The bacterial single-stranded DNA-binding protein poses a mixed chemical problem: a binder must cover hydrophobic side chains on strands and a helix, accommodate the charges beside them, and hold a loop rich in charged residues.

Target sequence: MLNKVIIMGRITADPELKKTASDKELTSFSVAVDQPPRNGEKKADFFRCTAWGNTAGFISKYFKKGAMILLEGSMHNDDYTDDKGVKHDGMTMTVTSASFTGERKEDASSEV

Starting antibody Fv: VH: EVQLQQSGAELVRAGSSVKMSCKASGYTSTLSAFNWVKQRPGQGLEWIGYIFPVIDKIKYNEKFKGKTTLTVDKSSSTAYMQLRSLTSEDSAVYFCARWEGGERPMALQYWGQGTTLTVSS VL: DIQMTQTTSSLSASLGDRVTISCRASQDISKFLNWYQQKPDGTVSLLIYYASDLHSGVPSRFSGSGSGTDYSLTISNLEQEDIATYFCQQNYRSSSTFGGGTKLEIK

Every structure and binding outcome here is computed, and none comes from an experiment. Binder residues carry H: for the heavy chain or L: for the light chain, target residues have no prefix, and numbering is sequential along each chain. Each mutant is compared with the current lead, initially the starting Fv.

## Mutant 1

Will proline in place of H:Gly101, tyrosine in place of H:Glu103 and glycine in place of H:Met106 let the binder engage the target more strongly?

No, far less strongly, the prediction says. In the lead, H:Glu103 hydrogen-bonds to Asn54 and H:Met106 rests against Phe100 and Gly102. Removing the methionine side chain may be costly, but the mutant has no reliable modelled placement to show this.

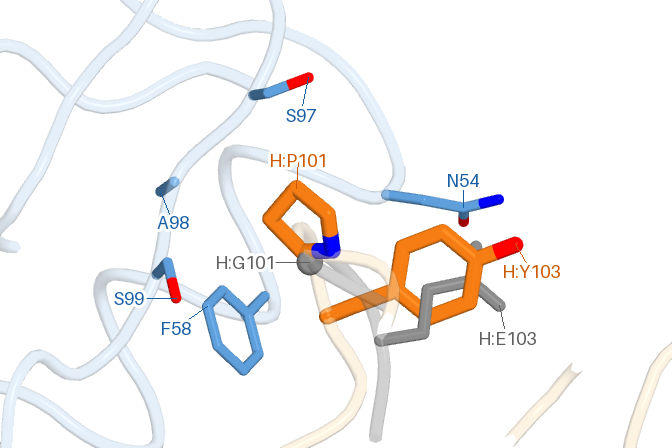
Tyrosine in place of H:Glu103 and proline in place of H:Gly101, near Asn54, Phe58 and Ser97, with old side chains gray, new ones orange and target residues blue. In every panel, a dashed line is a polar contact in that particular model; the text follows the consensus of the predictions, so the two can differ.

## Mutant 2

Suppose tyrosine were in place of H:Gly101 and isoleucine in place of H:Arg104. Would this become a poorer binder?

Yes, a poorer one is predicted. The tyrosine leans on Ser97, which glycine only grazes, and isoleucine brushes Phe58 as arginine does. H:Val54 loses Ile6, hinting that the added bulk disturbs the fit.

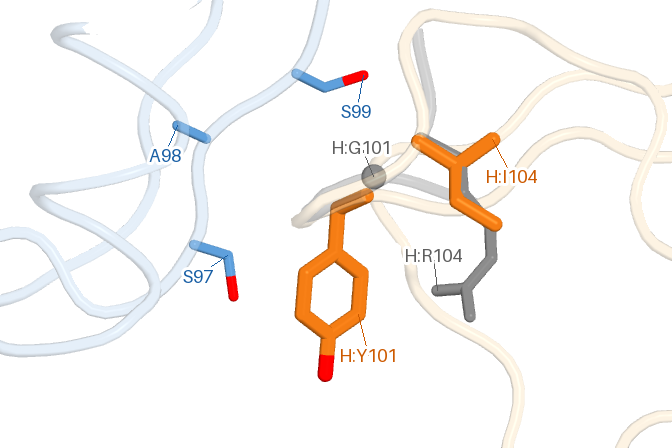
Tyrosine in place of H:Gly101 and isoleucine in place of H:Arg104, with Ser97, Ala98 and Ser99.

## Mutant 3

Do asparagine in place of H:Thr30 and histidine in place of H:Phe52 make this binder stickier to the target?

No, it is computed to be far less sticky. The lead's threonine hydrogen-bonds to Glu72, and its phenylalanine covers Leu70 and Thr101. Polar histidine may suit that patch poorly, though the mutant's contacts are uncertain.

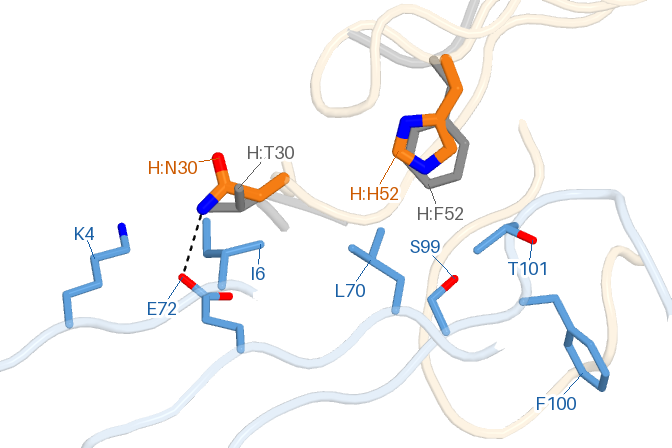
Histidine in place of H:Phe52 and asparagine in place of H:Thr30, near Leu70, Glu72 and Thr101.

## Mutant 4

Will methionine in place of H:Trp99 and isoleucine in place of H:Glu103 strengthen engagement?

No, predicted binding weakens. Tryptophan's flat ring lies against Gly102, whereas methionine merely skims Ser99 and Phe100. Isoleucine's nonpolar side chain cannot keep glutamate's hydrogen bond to Asn54. Either loss could matter.

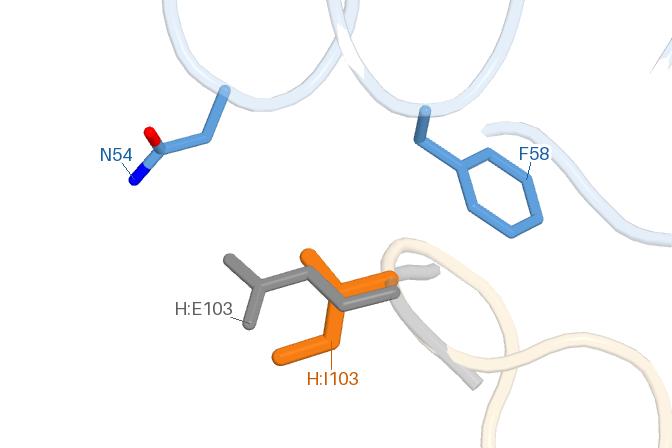
Isoleucine in place of H:Glu103, near Asn54 and Phe58.

## Mutant 5

Suppose proline were in place of L:Ser30 and isoleucine in place of L:Phe32. Would the binder be poorer?

Yes, it is expected to be much poorer. The serine makes no lasting contact, but the phenylalanine sits against Tyr62 and Arg104, both good partners for an aromatic ring. Losing that ring is a plausible cause, although no dependable complex emerges.

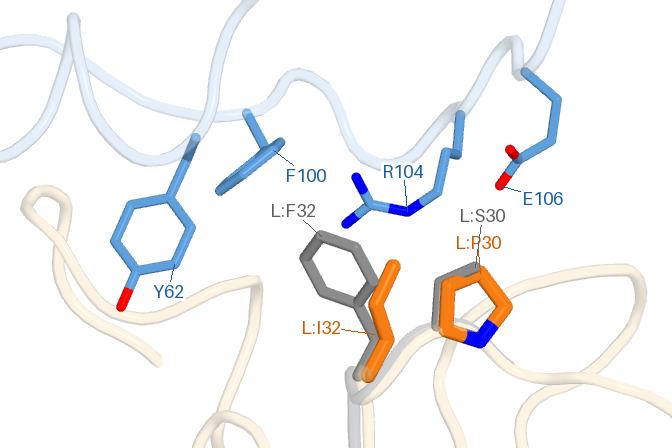
Isoleucine in place of L:Phe32 and proline in place of L:Ser30, overlaid on the lead's pose near Tyr62, Phe100 and Arg104.

## Mutant 6

Do isoleucine in place of H:Arg104 and tyrosine in place of L:Asp53 make the binder stickier?

No, far less sticky in the prediction. The arginine only brushes Phe58, while the aspartate forms a salt bridge with Lys61 on the helix. Neutral tyrosine cannot supply that charge, but the mutant's placement is too uncertain to confirm the cause.

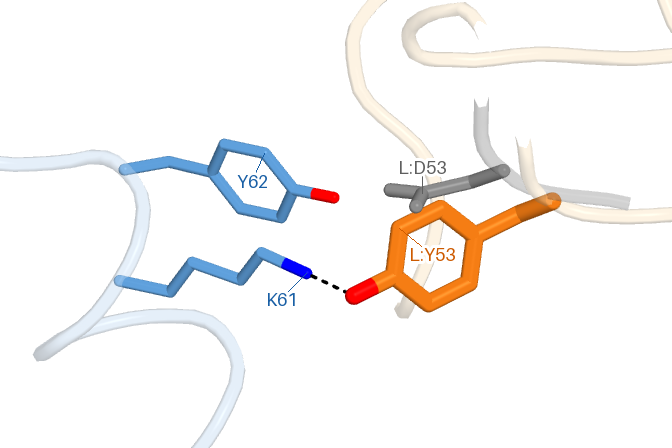
Tyrosine in place of L:Asp53, near Lys61 and Tyr62.

## Mutant 7

Will arginines in place of H:Val54 and H:Pro105, with alanine in place of L:Ser94, let the binder engage more strongly?

No, far less strongly, as modelled. In the lead, valine meets Ile6, proline nestles against Tyr62 and Phe100, and serine touches Glu103. Long, charged arginines probably fit the hydrophobic spots badly, though no trustworthy pose is available.

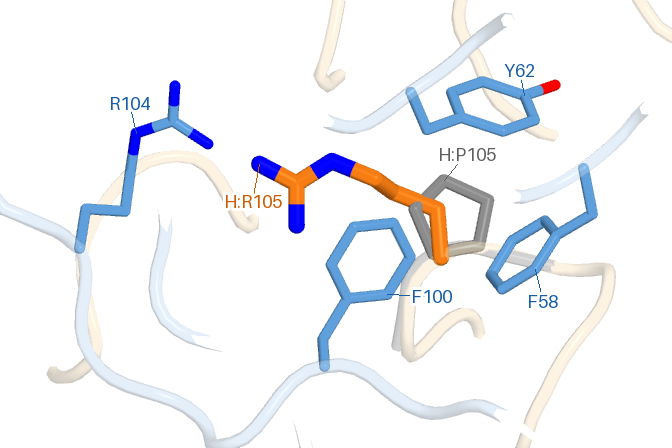
Arginine in place of H:Pro105, near Phe58, Tyr62 and Phe100.

## Mutant 8

Suppose glutamine were in place of H:Thr30 and tryptophan in place of L:Phe32. Would this become a poorer binder?

No, a better one is predicted. The larger ring keeps Tyr62 and Arg104 and also reaches Phe100. Glutamine lies against Ile6 and bonds to Glu72, threonine's former partner, through its backbone. H:Ser29 gains hydrogen bonds to Glu72 and Ser97. Either swap may help, and both enter the current lead.

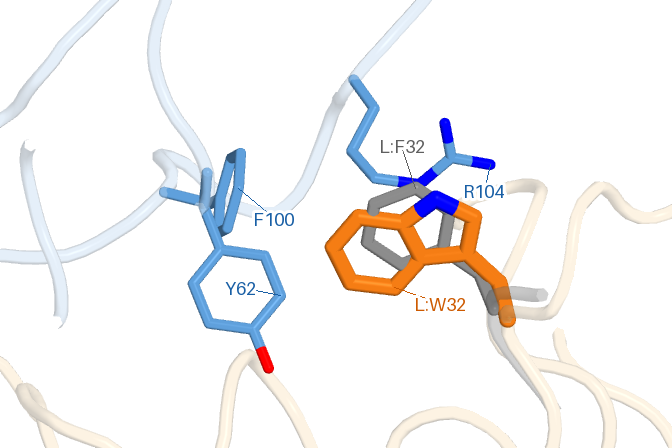
Tryptophan in place of L:Phe32, near Tyr62, Phe100 and Arg104.

## Mutant 9

Do arginine in place of H:Lys57 and serine in place of H:Arg104 make the binder stickier?

Yes, it is computed to be stickier. H:Arg57 keeps lysine's hydrogen bond to the Thr101 backbone and adds one to its side chain, as arginine's multiple donors allow. Serine grazes Phe58, replacing a residue with no stable contact in this lead. Both swaps are carried forward, their effects unseparated.

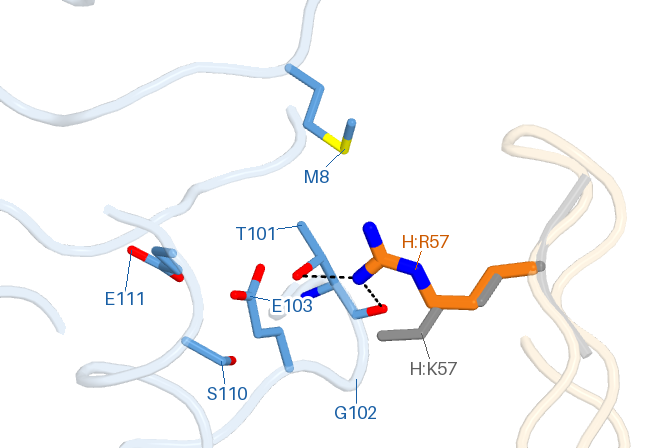
Arginine in place of H:Lys57, near Thr101, Gly102 and Glu103.

## Mutant 10

Will proline in place of H:Glu103 and glutamate in place of L:Tyr50 let the binder engage more strongly?

No, less strongly by prediction. Proline, like its predecessor, skims Phe58. The tyrosine lies against Lys61 and Tyr62, and its replacement offers them a salt bridge and a hydrogen bond, respectively. However, light-chain hydrogen bonds to Tyr62, Arg104 and Asp107 disappear elsewhere, perhaps outweighing those gains.

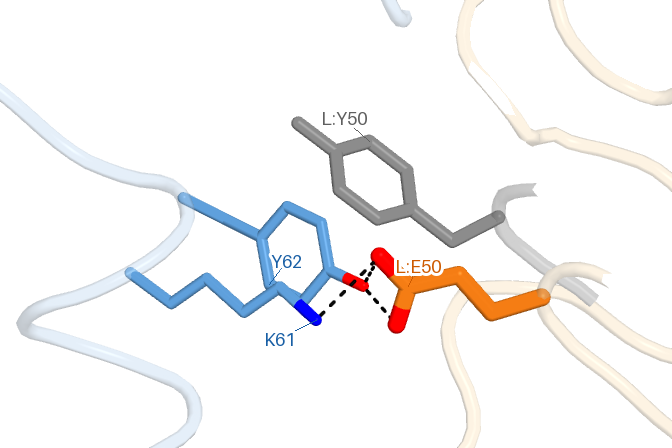
Glutamate in place of L:Tyr50, near Lys61 and Tyr62.

## Mutant 11

Suppose lysine were in place of H:Leu31, phenylalanine in place of L:Trp32 and tyrosine in place of L:Arg93. Would the binder be poorer?

No, it is expected to be better. Lysine retains part of leucine's strand packing and adds a salt bridge to Glu72. Tyrosine spans Lys105, Glu106 and Asp107, where arginine meets only Glu106. Phenylalanine gives up tryptophan's packing against Phe100 and Arg104, but new backbone hydrogen bonds join H:Gly101 to Phe100 and L:Tyr92 to Lys105. All three swaps enter the current lead together.

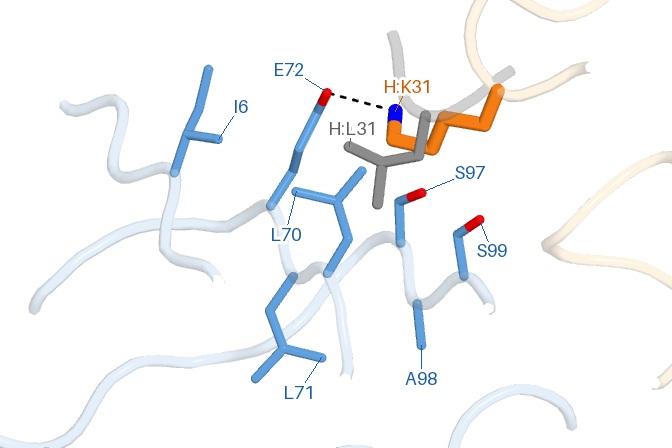
Lysine in place of H:Leu31, near Leu70, Glu72 and Ser99.

## Mutant 12

Do histidine in place of H:Tyr50 and tryptophan in place of L:Asn91 make the binder stickier?

No, far less sticky as modelled. Tyrosine hydrogen-bonds to the Gly102 backbone, which the shorter histidine hardly reaches. Asparagine's side-chain bond to Arg104 gives way to one from tryptophan's backbone. Bonds to Phe100 and Thr101 also vanish, suggesting a looser hold on the loop.

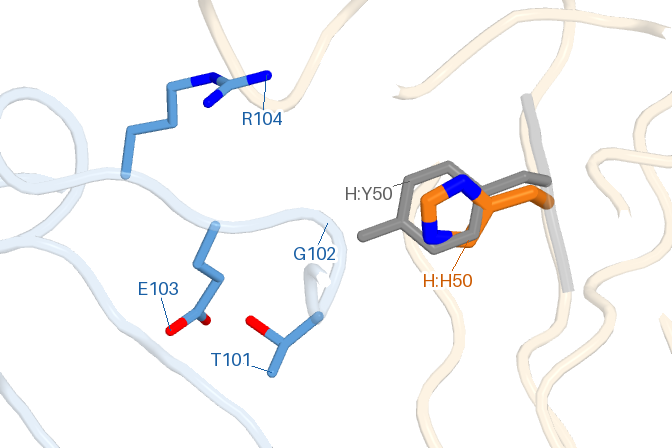
Histidine in place of H:Tyr50, near Thr101 and Gly102.

## Mutant 13

Will glutamine in place of H:Ser104, aspartate in place of L:Phe32 and valine in place of L:Asp53 strengthen engagement?

No, predicted binding is far weaker. Glutamine keeps serine's glancing contacts, while aspartate loses phenylalanine's light touch on Tyr62 and Phe100. Valine forfeits both the Lys61 salt bridge and a hydrogen bond to Tyr62, plausibly the larger cost.

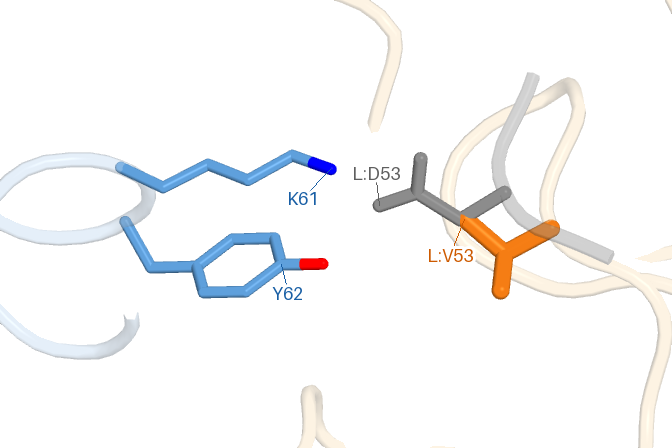
Valine in place of L:Asp53, near Lys61 and Tyr62.

## Mutant 14

Suppose leucine were in place of H:Lys31 and glycine in place of L:Tyr93. Would this become a poorer binder?

Yes, a poorer one is predicted. Leucine restores broader strand packing but loses the Glu72 salt bridge, and glycine abandons tyrosine's contacts from Lys105 to Asp107. The extra packing apparently cannot compensate.

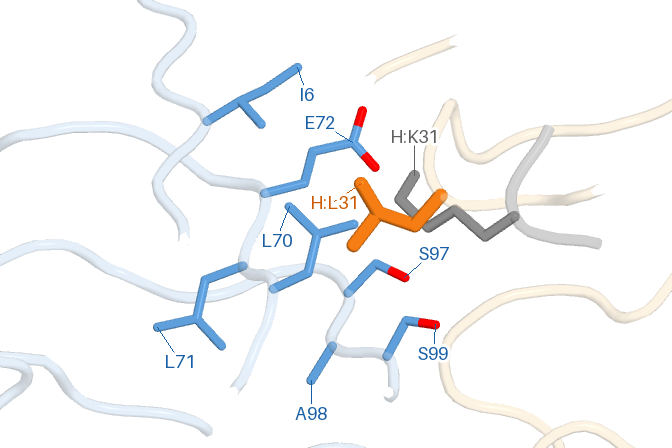
Leucine in place of H:Lys31, near Leu70, Leu71 and Glu72.

## Mutant 15

Do valine in place of L:Tyr50 and threonine in place of L:Ser94 make the binder stickier?

No, it is computed to be far less sticky. Threonine keeps serine's backbone bond to Lys105 and adds hydrogen bonds to Arg104 and Lys105. Valine retains Tyr62 but loses Lys61, and L:Asn91 releases Arg104. These mixed changes do not readily explain so large a drop.

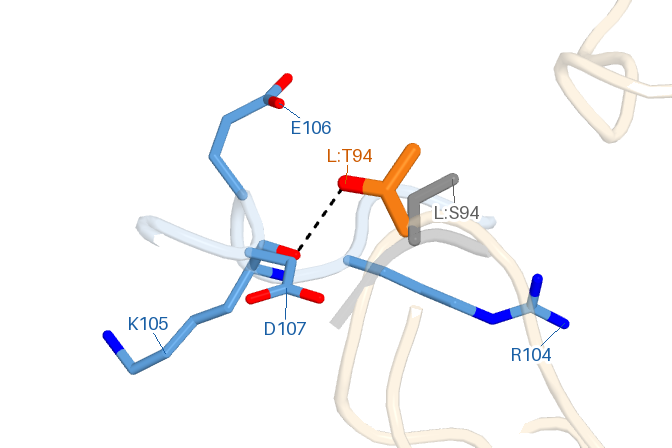
Threonine in place of L:Ser94, near Arg104 and Lys105.

## Mutant 16

Will glycine in place of H:Arg57, tyrosine in place of H:Gly102 and glutamate in place of L:Asn91 let the binder engage more strongly?

No, far less strongly in the prediction. The lead's arginine bonds to Thr101, its asparagine bonds to Arg104, and H:Gly102 grazes Phe58, Ala98 and Ser99. Lost bonds or crowding could be responsible, but the mutant cannot be placed reliably.

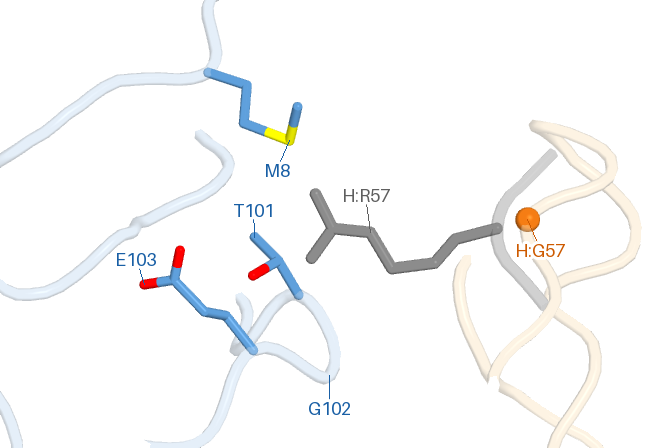
Glycine in place of H:Arg57, overlaid on the lead's pose near Met8 and Thr101.

## Mutant 17

Suppose isoleucine were in place of L:Asp53 and serine in place of L:Tyr93. Would the binder be poorer?

Yes, it is expected to be much poorer. Isoleucine loses aspartate's polar links to Lys61 and Tyr62, and little serine only skims the loop that tyrosine covers. The binder also shifts, dropping hydrogen bonds to Thr101 and Arg104, perhaps because two anchors loosen at once.

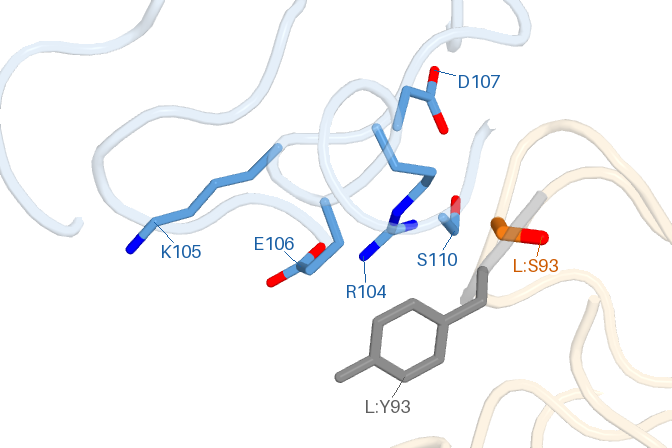
Serine in place of L:Tyr93, near Arg104, Lys105, Glu106 and Asp107.

## What the target asks of a binder

Mutant 11 is the best design overall, predicted to bind far better than the start. It carries H:Gln30, H:Lys31, H:Arg57, H:Ser104 and L:Tyr93, with the original L:Phe32 restored.

Final sequence: VH: EVQLQQSGAELVRAGSSVKMSCKASGYTSQKSAFNWVKQRPGQGLEWIGYIFPVIDRIKYNEKFKGKTTLTVDKSSSTAYMQLRSLTSEDSAVYFCARWEGGESPMALQYWGQGTTLTVSS VL: DIQMTQTTSSLSASLGDRVTISCRASQDISKFLNWYQQKPDGTVSLLIYYASDLHSGVPSRFSGSGSGTDYSLTISNLEQEDIATYFCQQNYYSSSTFGGGTKLEIK

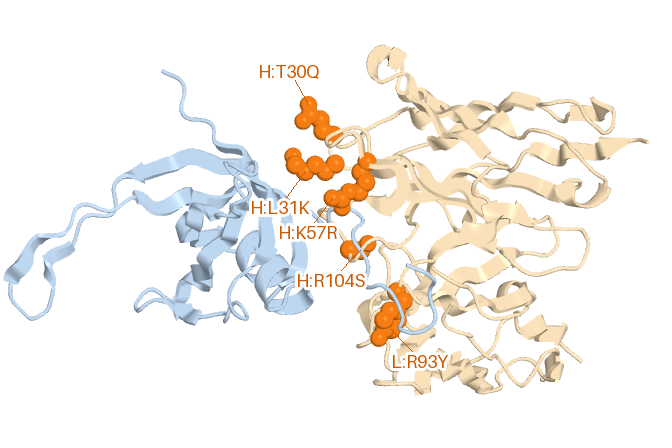
The final complex, with the target pale blue, the binder pale orange and side chains that differ from the start as orange spheres.

Because the swaps come in groups, each positional preference is an inference. On the strands, the predictions favor a long, positive H:Lys31 that covers Leu70 and pairs with Glu72. At the helix, they favor aromatic L:Tyr50 and acidic L:Asp53 against Lys61 and Tyr62, with compact H:Pro105 and an aromatic residue at L:32 nearby.

Along the loop, they favor large packing residues at H:Phe52, H:Trp99, H:Met106 and L:Tyr93, supported by hydrogen bonds from H:Tyr50, H:Arg57, L:Asn91 and the binder's backbone. They disfavor enlarging H:Gly101 or H:Gly102, putting charge on hydrophobic patches, neutralizing L:Asp53, and trading interface rings for nonaromatic side chains, even when new polar contacts appear.